# Substitutions in a helical minibinder against a Portibacter DUF4367 protein

The surface examined here, on a DUF4367 domain-containing protein from Portibacter, comprised several β-strands, their neighbouring loops and one side of a helix. It mixed exposed hydrophobic side chains with acidic and basic ones. The binder was a 70-residue design with two helices. All structures and outcomes were computed, and none was measured in an experiment.

Target sequence, possibly one domain of the protein: MKKVWILLILAIIVSCAPESKYDDYDLLKHGLSLKIKAPADPEVSVTDLGIAKDVTVKKGDHYNIQIISSTATTYNIADIIAEKKQEVEGGTYFSQIIQEDENGFIFEKKIDENNINYDFRAVKIVGDVEYDFQTGLMGKFTKEDVLEMYEAVK

Starting binder: DDEEDAEDLSAEARVVIIILRARFRYLDAILEAVKDGDDDDDEPRIWVPDFRDKYEEYARRLMRKVKKQR

The two are predicted to dock like this:
């Protein structure tokens, strides 16, 4: 009998599937043709700017996703991401990109040695609409919070 | 100029209103935290600069979208 095997199975189960505590949330009722993973009963704010629509989905202190929808002016995702990276790298507190994919990236902001914040940028194009994703304007998010939100909009 | 009379100003005004609402909500949250802390003061001021950068970036991005959507 190998108690080591039991420990390995438990470790694999825990690391293999941290079940998403989030389920599909359909944003169609808010005018967006997409679904994201979200906690139950999120707070949703919708602001129509005419040229764009801001839909922010929030629950508690660890989940706050801002979605800007607008008419796509290009379908080249790489160009959109490059522009967002340049914008973010020009921020006062920008520290480093910590993860980068084809459709988005996660980055670190260092306000000072003891105050580090995290954010992300992601993009989807559905039909003629560009959806831009990031953390909401208010809040302070850990790397783990941002990783979860980033996966939620994929 | 051009066709940038009231319509563009109105779109800009909507962006400004959203940005101002976010800024005021954030300032209210800071003021509540300061009242509770007395003057311990720790950090409410530190995140104010981060919010300012984030808000200014958001504002610039929305204004670029206004310009591209003409």

Substitutions always refer to the binder. Each mutant was compared with the parent sequence, meaning the best design up to that point.

## 1. I18H/F51I/K65Y/K68N

Ile18 lay in the binder's first helix, and Phe51, Lys65 and Lys68 in its second. None had assignable contacts, because the starting design could not be placed reliably on the target. Computed binding was essentially unchanged. The mutant's position was equally uncertain, and it was not kept.

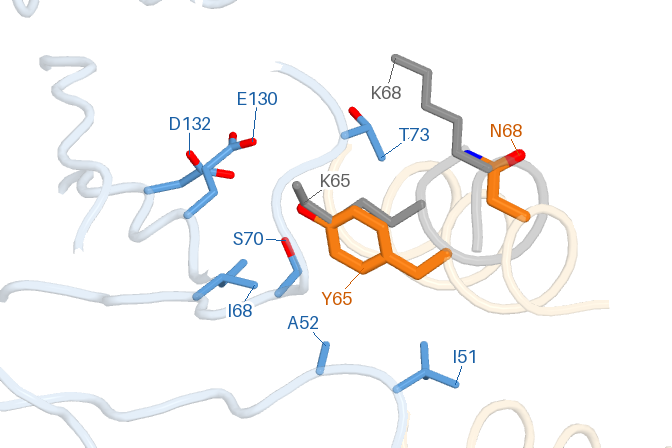
K65Y and K68N near target Ile68, Ser70, Glu130 and Asp132, with old side chains in gray, new ones in orange and target residues in blue. Dashes in these pictures mark polar contacts in a single prediction; some don't hold up in repeat predictions, and the text doesn't count them.

## 2. Q69F

Binder Gln69, near the end of the second helix and without a known partner, became phenylalanine. The substitution was predicted to be tolerated but was not retained. An added aromatic ring did not settle the binder's placement.

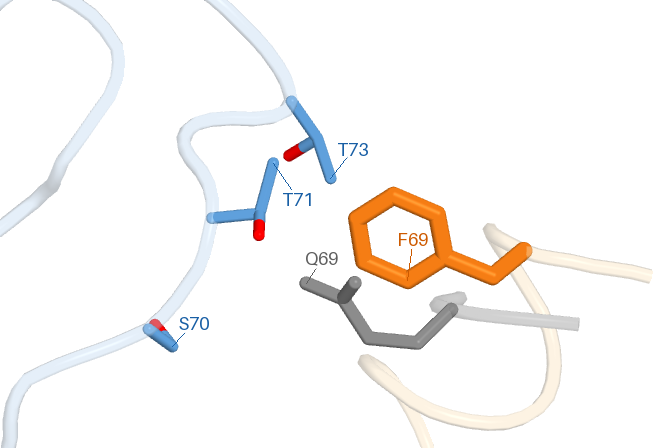
Q69F with target Ser70, Thr71 and Thr73.

## 3. I46A

Ile46, early in the binder's second helix, also had no defined partner when it was shortened to alanine. Computed binding stayed about level. Ala46 made no consistent target contact, and the starting design remained the parent sequence.

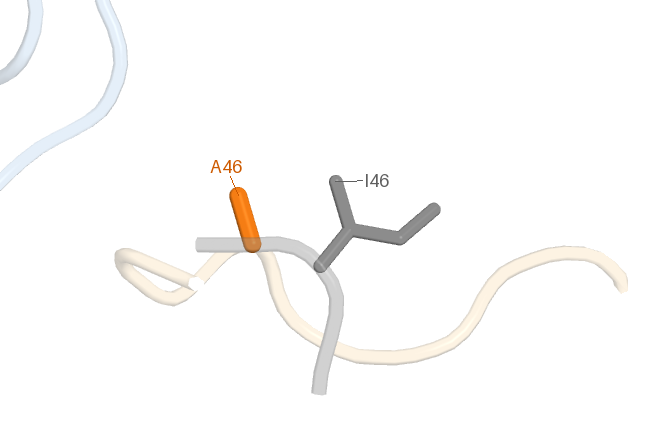
I46A, with the old binder superimposed on the new pose and no target residue near enough to draw.

## 4. P49L/K68R

Binder Pro49 and Lys68, toward opposite ends of the second helix, had no established contacts. The mutant was predicted to bind more tightly and became the parent sequence. In a now defined interface, binder Leu49 rested against target Ile111, and binder Arg68 formed a salt bridge with target Glu83. Removing proline may have steadied the helix while adding hydrophobic contact, but the two substitutions were not tested separately.

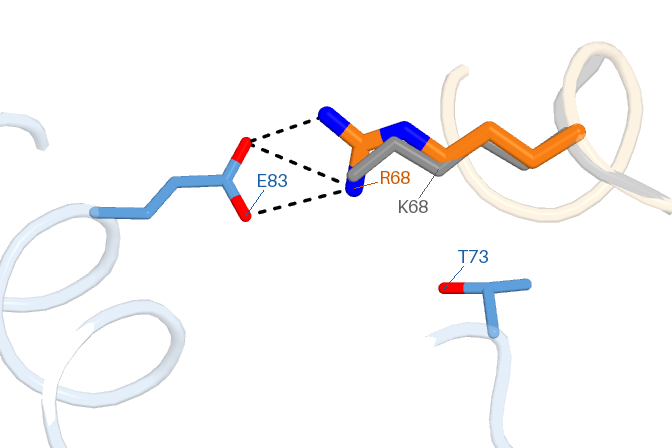
K68R with target Thr73 and Glu83.

## 5. I46F/L49S/E57M/L62V

In the binder's second helix, Ile46 and Leu49 had covered target Ile111, with Ile46 also reaching target Asn115. Binder Glu57 had paired with target Arg121 while lying near target Glu87, and binder Leu62 had touched target Leu49. Computed binding went down, and the placement became uncertain again. The discarded mutant had probably disturbed both hydrophobic packing and charge pairing.

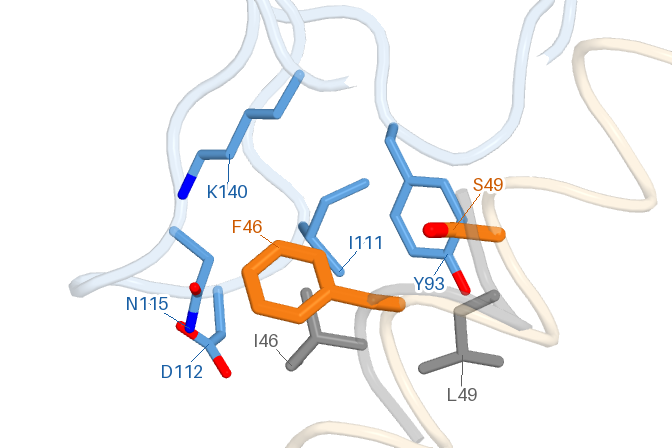
I46F and L49S, overlaid on the earlier design's pose, with target Tyr93, Ile111 and Asn115.

## 6. I30Y/Y58F

Binder Ile30, in the first helix, had no persistent partner. Binder Tyr58, in the second, had hydrogen-bonded to target Asp54 and lain against target Gln66 and Ile68. The pair was predicted to be tolerated and was not adopted. Tyr30 found no partner either, while Phe58 contacted target Ile68 and Leu137, suggesting that the ring could serve without its hydroxyl.

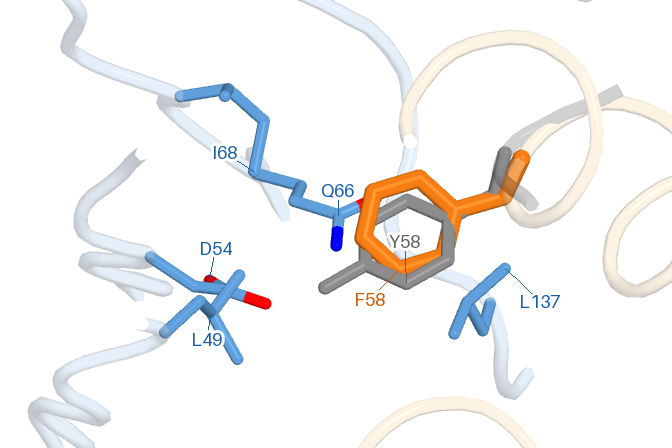
Y58F with target Asp54, Gln66, Ile68 and Leu137.

## 7. D42V/R45N/Y55T/L62K

Among these second-helix binder residues, Asp42 and Arg45 had no regular contacts, Tyr55 had grazed target Leu137, and Leu62 had leaned on target Leu49. The combination was predicted to be severely damaging and was rejected. No reliable placement remained. A lysine charge against the target's leucine was a plausible cause, although the other substitutions could have contributed.

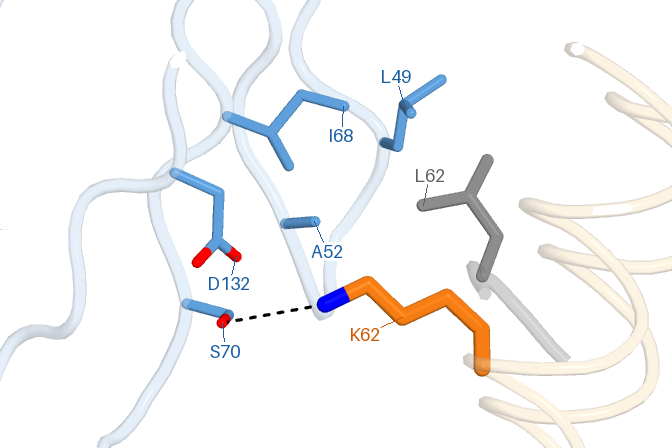
L62K with target Leu49, Ala52 and Ile68.

## 8. K54Y

Binder Lys54, midway along the second helix, had hydrogen-bonded to target Thr135 and the backbone of Gly136 while lying against Leu137. Computed binding fell sharply with tyrosine, which was not kept, and the binder lost its defined position. A rigid ring presumably could not reproduce the fit of lysine's slender chain and hydrogen-bonding amino group.

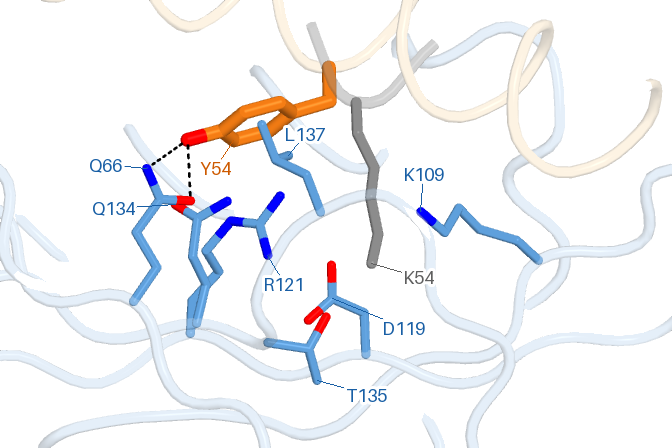
K54Y with target Asp119, Gln134, Thr135 and Leu137.

## 9. K65N/V66E

Late in the second helix, binder Lys65 had formed salt bridges with target Glu130 and Asp132 and a hydrogen bond with Ser70. Binder Val66 had touched target Ile51. The mutant was predicted to bind more weakly and was dropped. Its placement was unresolved, perhaps because asparagine could not balance the acidic patch and glutamate put charge beside a hydrophobic residue.

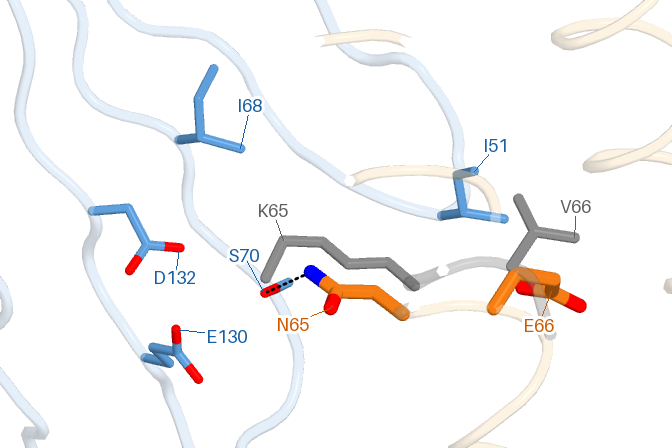
K65N and V66E with target Ile51, Ser70, Glu130 and Asp132.

## 10. E12D/D50L/D53E/R61M

Binder Glu12, in the first helix, had brushed target Leu49. In the second, binder Asp50 and Asp53 had both paired with target Lys109; Asp50 had also contacted target Ile111 and Asn117, and Asp53 target Tyr93. Binder Arg61 had hydrogen-bonded to target Gln134, close to the target's positive Lys84 and Arg121. Computed binding went up, giving a new parent sequence.

Binder Asp12 now met target Ile51, Leu50 nestled among target Ile111, Asn117 and Lys140, and Met61 lay against target Ile68 and Asp132. The longer binder Glu53 kept the Lys109 salt bridge and reached the backbone of target Thr92 and Tyr93. Better packing, backbone hydrogen bonds and reduced repulsion may all have helped.

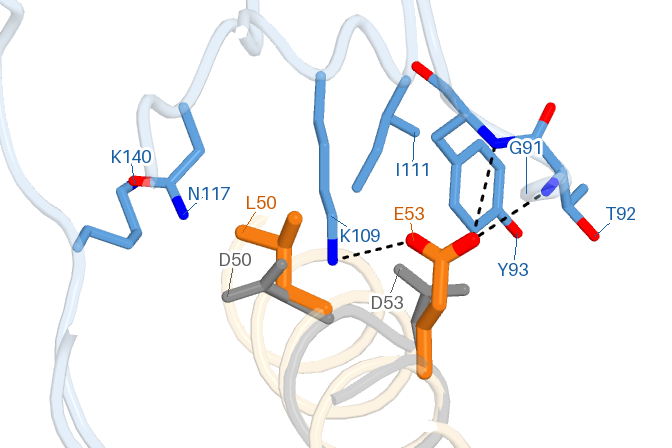
D53E and D50L with target Thr92, Tyr93, Lys109, Ile111 and Asn117.

## 11. Q69L

Binder Gln69, at the tip of the second helix, had hydrogen-bonded to the backbone of target Thr71. Leucine was predicted to be tolerated, leaving the parent sequence in place. It contacted target Ile51 instead, apparently an even trade of polar for hydrophobic contact.

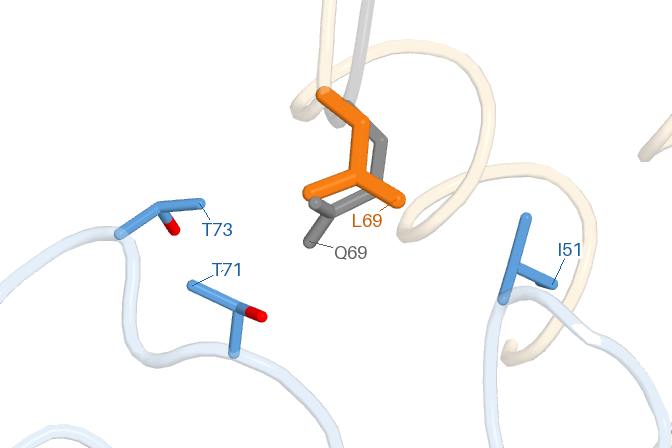
Q69L with target Ile51, Thr71 and Thr73.

## 12. P44V

Binder Pro44, near the start of the second helix, had made no lasting target contact. Computed binding hardly moved, and valine was not retained. It also stayed clear of the target. Salt bridges from binder Glu43 to target Lys140 and binder Arg60 to target Glu87 disappeared, suggesting that they mattered little.

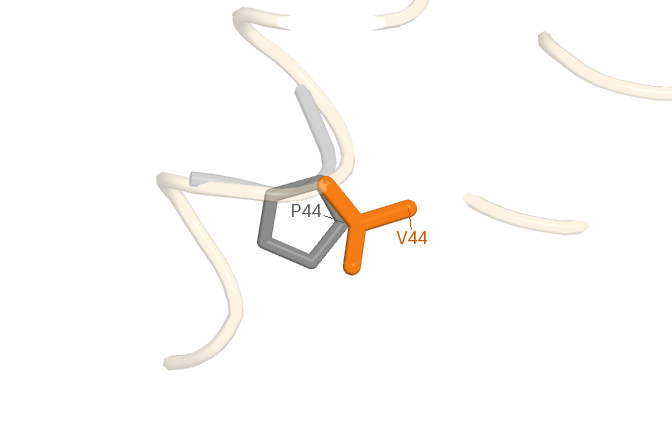
P44V, with no target residue close enough to show.

## 13. D2E/Q69L

Binder Asp2, at the start of the first helix, had no steady partner, while Gln69 had bonded to the backbone of target Thr71. This mutant was predicted to bind about as well as the parent sequence and was set aside. Glu2 remained uninvolved and Leu69 again met target Ile51, consistent with Q69L alone.

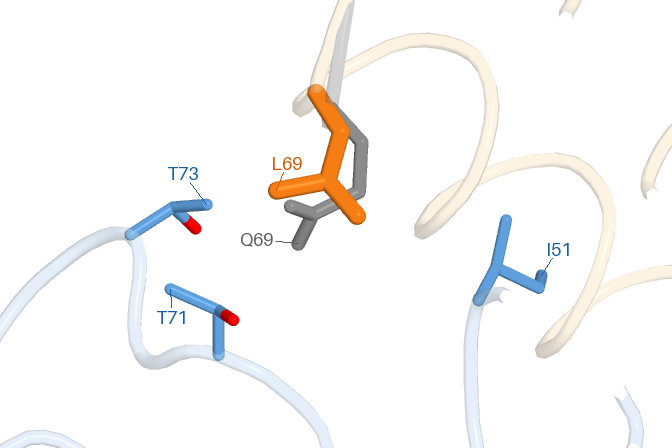
Q69L in the double mutant, with target Ile51, Thr71 and Thr73.

## 14. I46V/K65R

Binder Ile46 had contacted target Ile111 and Asn115. Binder Lys65 had lain along target Ile68 and Ser70, bonding to Ser70, Glu130 and Asp132. These conservative substitutions were predicted to be damaging and were not kept. Val46 retained its partners, and Arg65 kept the polar bonds but lost the close packing. The smaller valine or the broader arginine may have fitted less snugly.

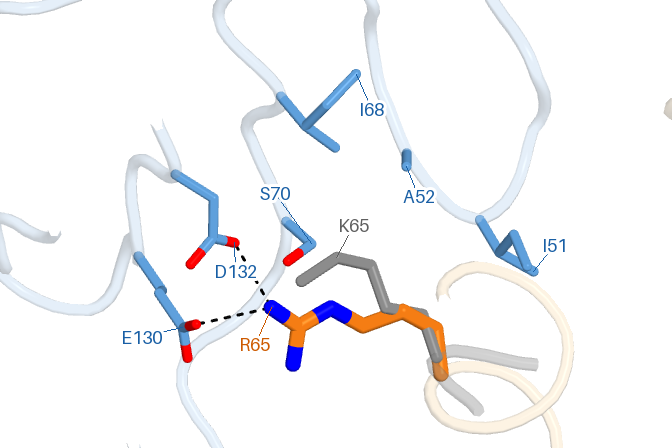
K65R with target Ile68, Ser70, Glu130 and Asp132.

## 15. I19H

Ile19, in the binder's first helix, had rested on target Leu49. Histidine was predicted to be advantageous and entered the parent sequence. It touched the same leucine, so its own contacts did not explain the gain. Elsewhere, binder Val16 reached target Ile51 and binder Trp47 engaged target Asn115, hinting at a small shift in seating.

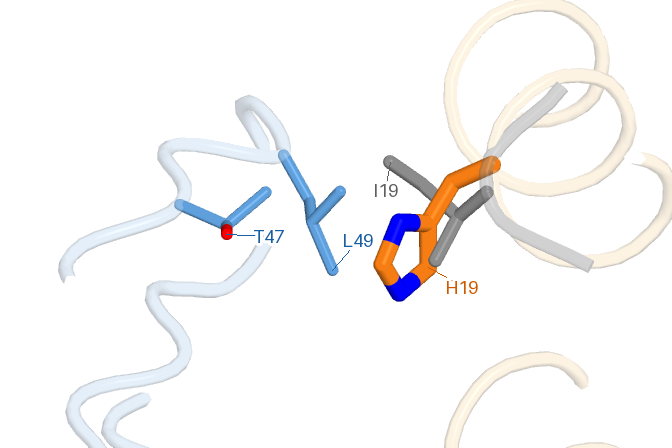
I19H with target Thr47 and Leu49.

## 16. I46V/E53M/E57M/M61F

Binder Ile46 had contacted target Ile111 and Asn115, and binder Met61 target Ile68 and Asp132. Binder Glu53 had bonded to target Lys109 and the Thr92–Tyr93 backbone, while binder Glu57 had paired with target Lys109 and Arg121. Computed binding declined, so the parent sequence stood. Val46 and Phe61 kept their partners, but the methionines offered only nonpolar contact. Lost charge pairing was a likely cause, although I46V had also appeared in mutant 14.

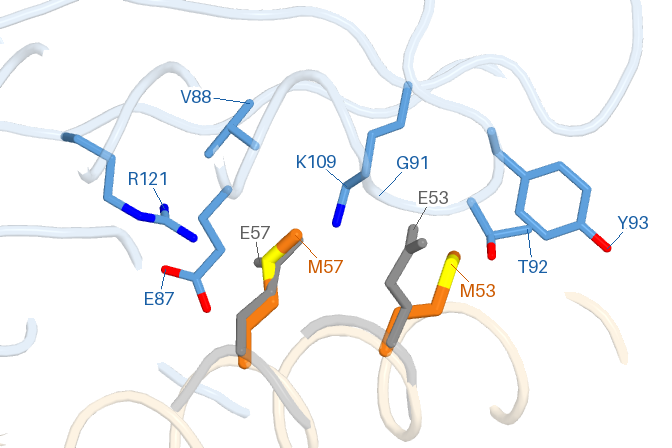
E53M and E57M with target Thr92, Tyr93, Lys109 and Arg121.

## 17. W47H

Binder Trp47, early in the second helix, had hydrogen-bonded to target Asn115 and spread across Ile116, Asn117 and Lys140. The mutant was predicted to bind more weakly and was not adopted. His47 only skimmed target Gly139 and Lys140, so the smaller ring probably covered too little surface in this background.

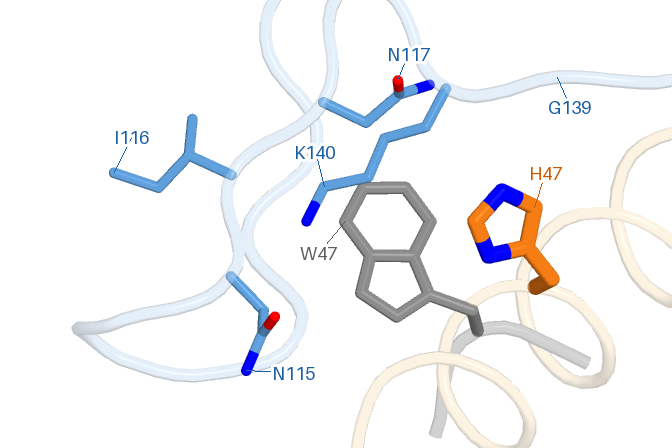
W47H with target Asn115, Ile116, Asn117, Gly139 and Lys140.

## 18. I46L/E53D/Y58F/R64Y

Binder Ile46 had touched target Ile111 and Asn115, and binder Glu53 had bonded to target Lys109 and the Thr92–Tyr93 backbone. Binder Tyr58 had hydrogen-bonded to target Asp54, and binder Arg64 had paired with target Glu83 and Glu87. Computed binding dropped steeply, and the mutant was discarded.

Leu46 no longer reached target Ile111, and the shorter Asp53 kept its salt bridge but lost the backbone bonds. Phe58 gave up its hydrogen bond, and Tyr64 touched target Glu83 without a complementary charge. These losses probably accumulated.

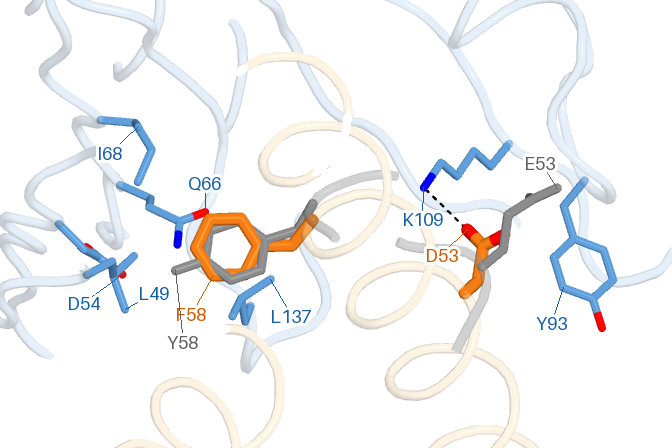
Y58F and E53D with target Asp54, Ile68, Tyr93, Lys109 and Leu137.

## 19. Y26Q/I30Y/W47H/Y58F

In the binder's first helix, Tyr26 had grazed target Met138 and Ile30 had rested on it. Binder Trp47 had covered target Asn115 to Asn117 and Lys140, while binder Tyr58 had bonded to target Asp54. Together, the substitutions were predicted to be advantageous and were kept.

Gln26 lightly touched target Leu137 and Met138, Tyr30 lay on target Met138, and His47 settled against target Gly139 and Lys140. Phe58 kept its packing on target Gln66, Ile68 and Leu137, while binder His19 gained a hydrogen bond to target Asp54, possibly replacing that of Tyr58. Because W47H alone had lowered computed binding and I30Y/Y58F had been neutral earlier, the gain could have come from Y26Q or from the combination.

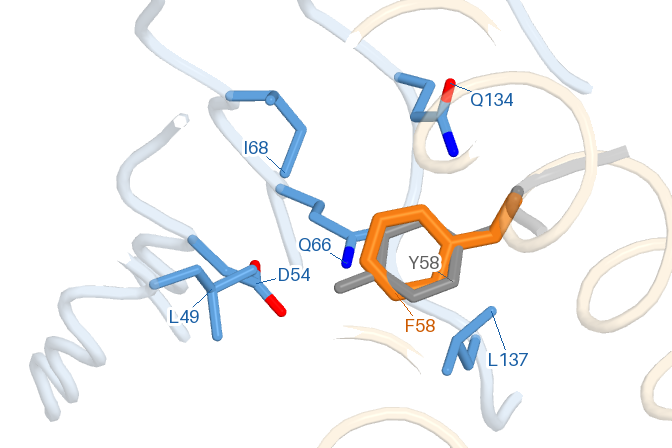
Y58F with target Leu49, Asp54, Gln66, Ile68 and Leu137.

## What the predictions favored

Mutant 19 was the best design overall, with a confidently modelled interface and far stronger predicted binding than the start. It carried E12D/I19H/Y26Q/I30Y/W47H/P49L/D50L/D53E/Y58F/R61M/K68R.

Final binder: DDEEDAEDLSADARVVIIHLRARFRQLDAYLEAVKDGDDDDDEPRIHVLLFREKYEEFARMLMRKVKRQR

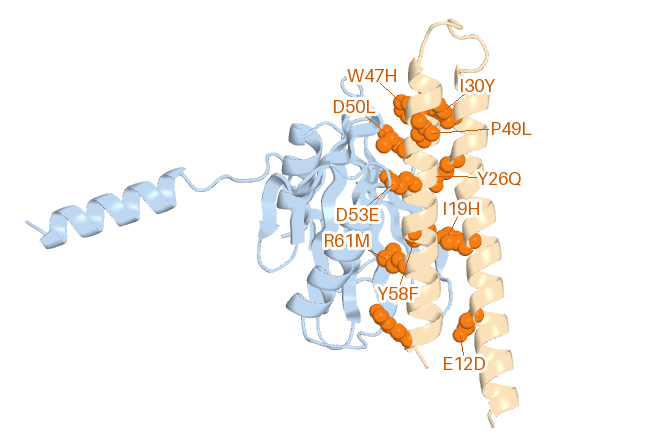
The final complex, with the target in pale blue, the binder in pale orange and side chains that differ from the start as orange spheres.

The predictions favored nonpolar cover for the target's hydrophobic patches. Binder Ile46, Leu49 and Leu50 surrounded target Ile111; binder Phe58 and Met61 covered target Ile68; and binder Leu62 and Val66 met target Leu49 and Ile51. The first helix added His19 at target Leu49 and Asp54, and Leu27 and Tyr30 at target Met138.

Between these patches, the models favored long side chains of complementary charge. Binder Glu53 and Glu57 faced target Lys109, with Glu57 also reaching Arg121. Binder Lys65 faced target Glu130 and Asp132, and binder Arg64 and Arg68 faced the acidic helix around target Glu83. The clearest single requirement was binder Lys54, bonded to target Thr135 and Gly136.

The predictions argued against tyrosine at binder position 54, and against shrinking Trp47 on its own. Less certainly, since the substitutions came in groups, they disfavored removing the charges at 53, 57, 64 or 65, replacing Ile46 in the established interface, and introducing polar residues at 49, 62 or 66. Binder positions 2, 44 and 69 accepted the substitutions tried with little change in computed binding.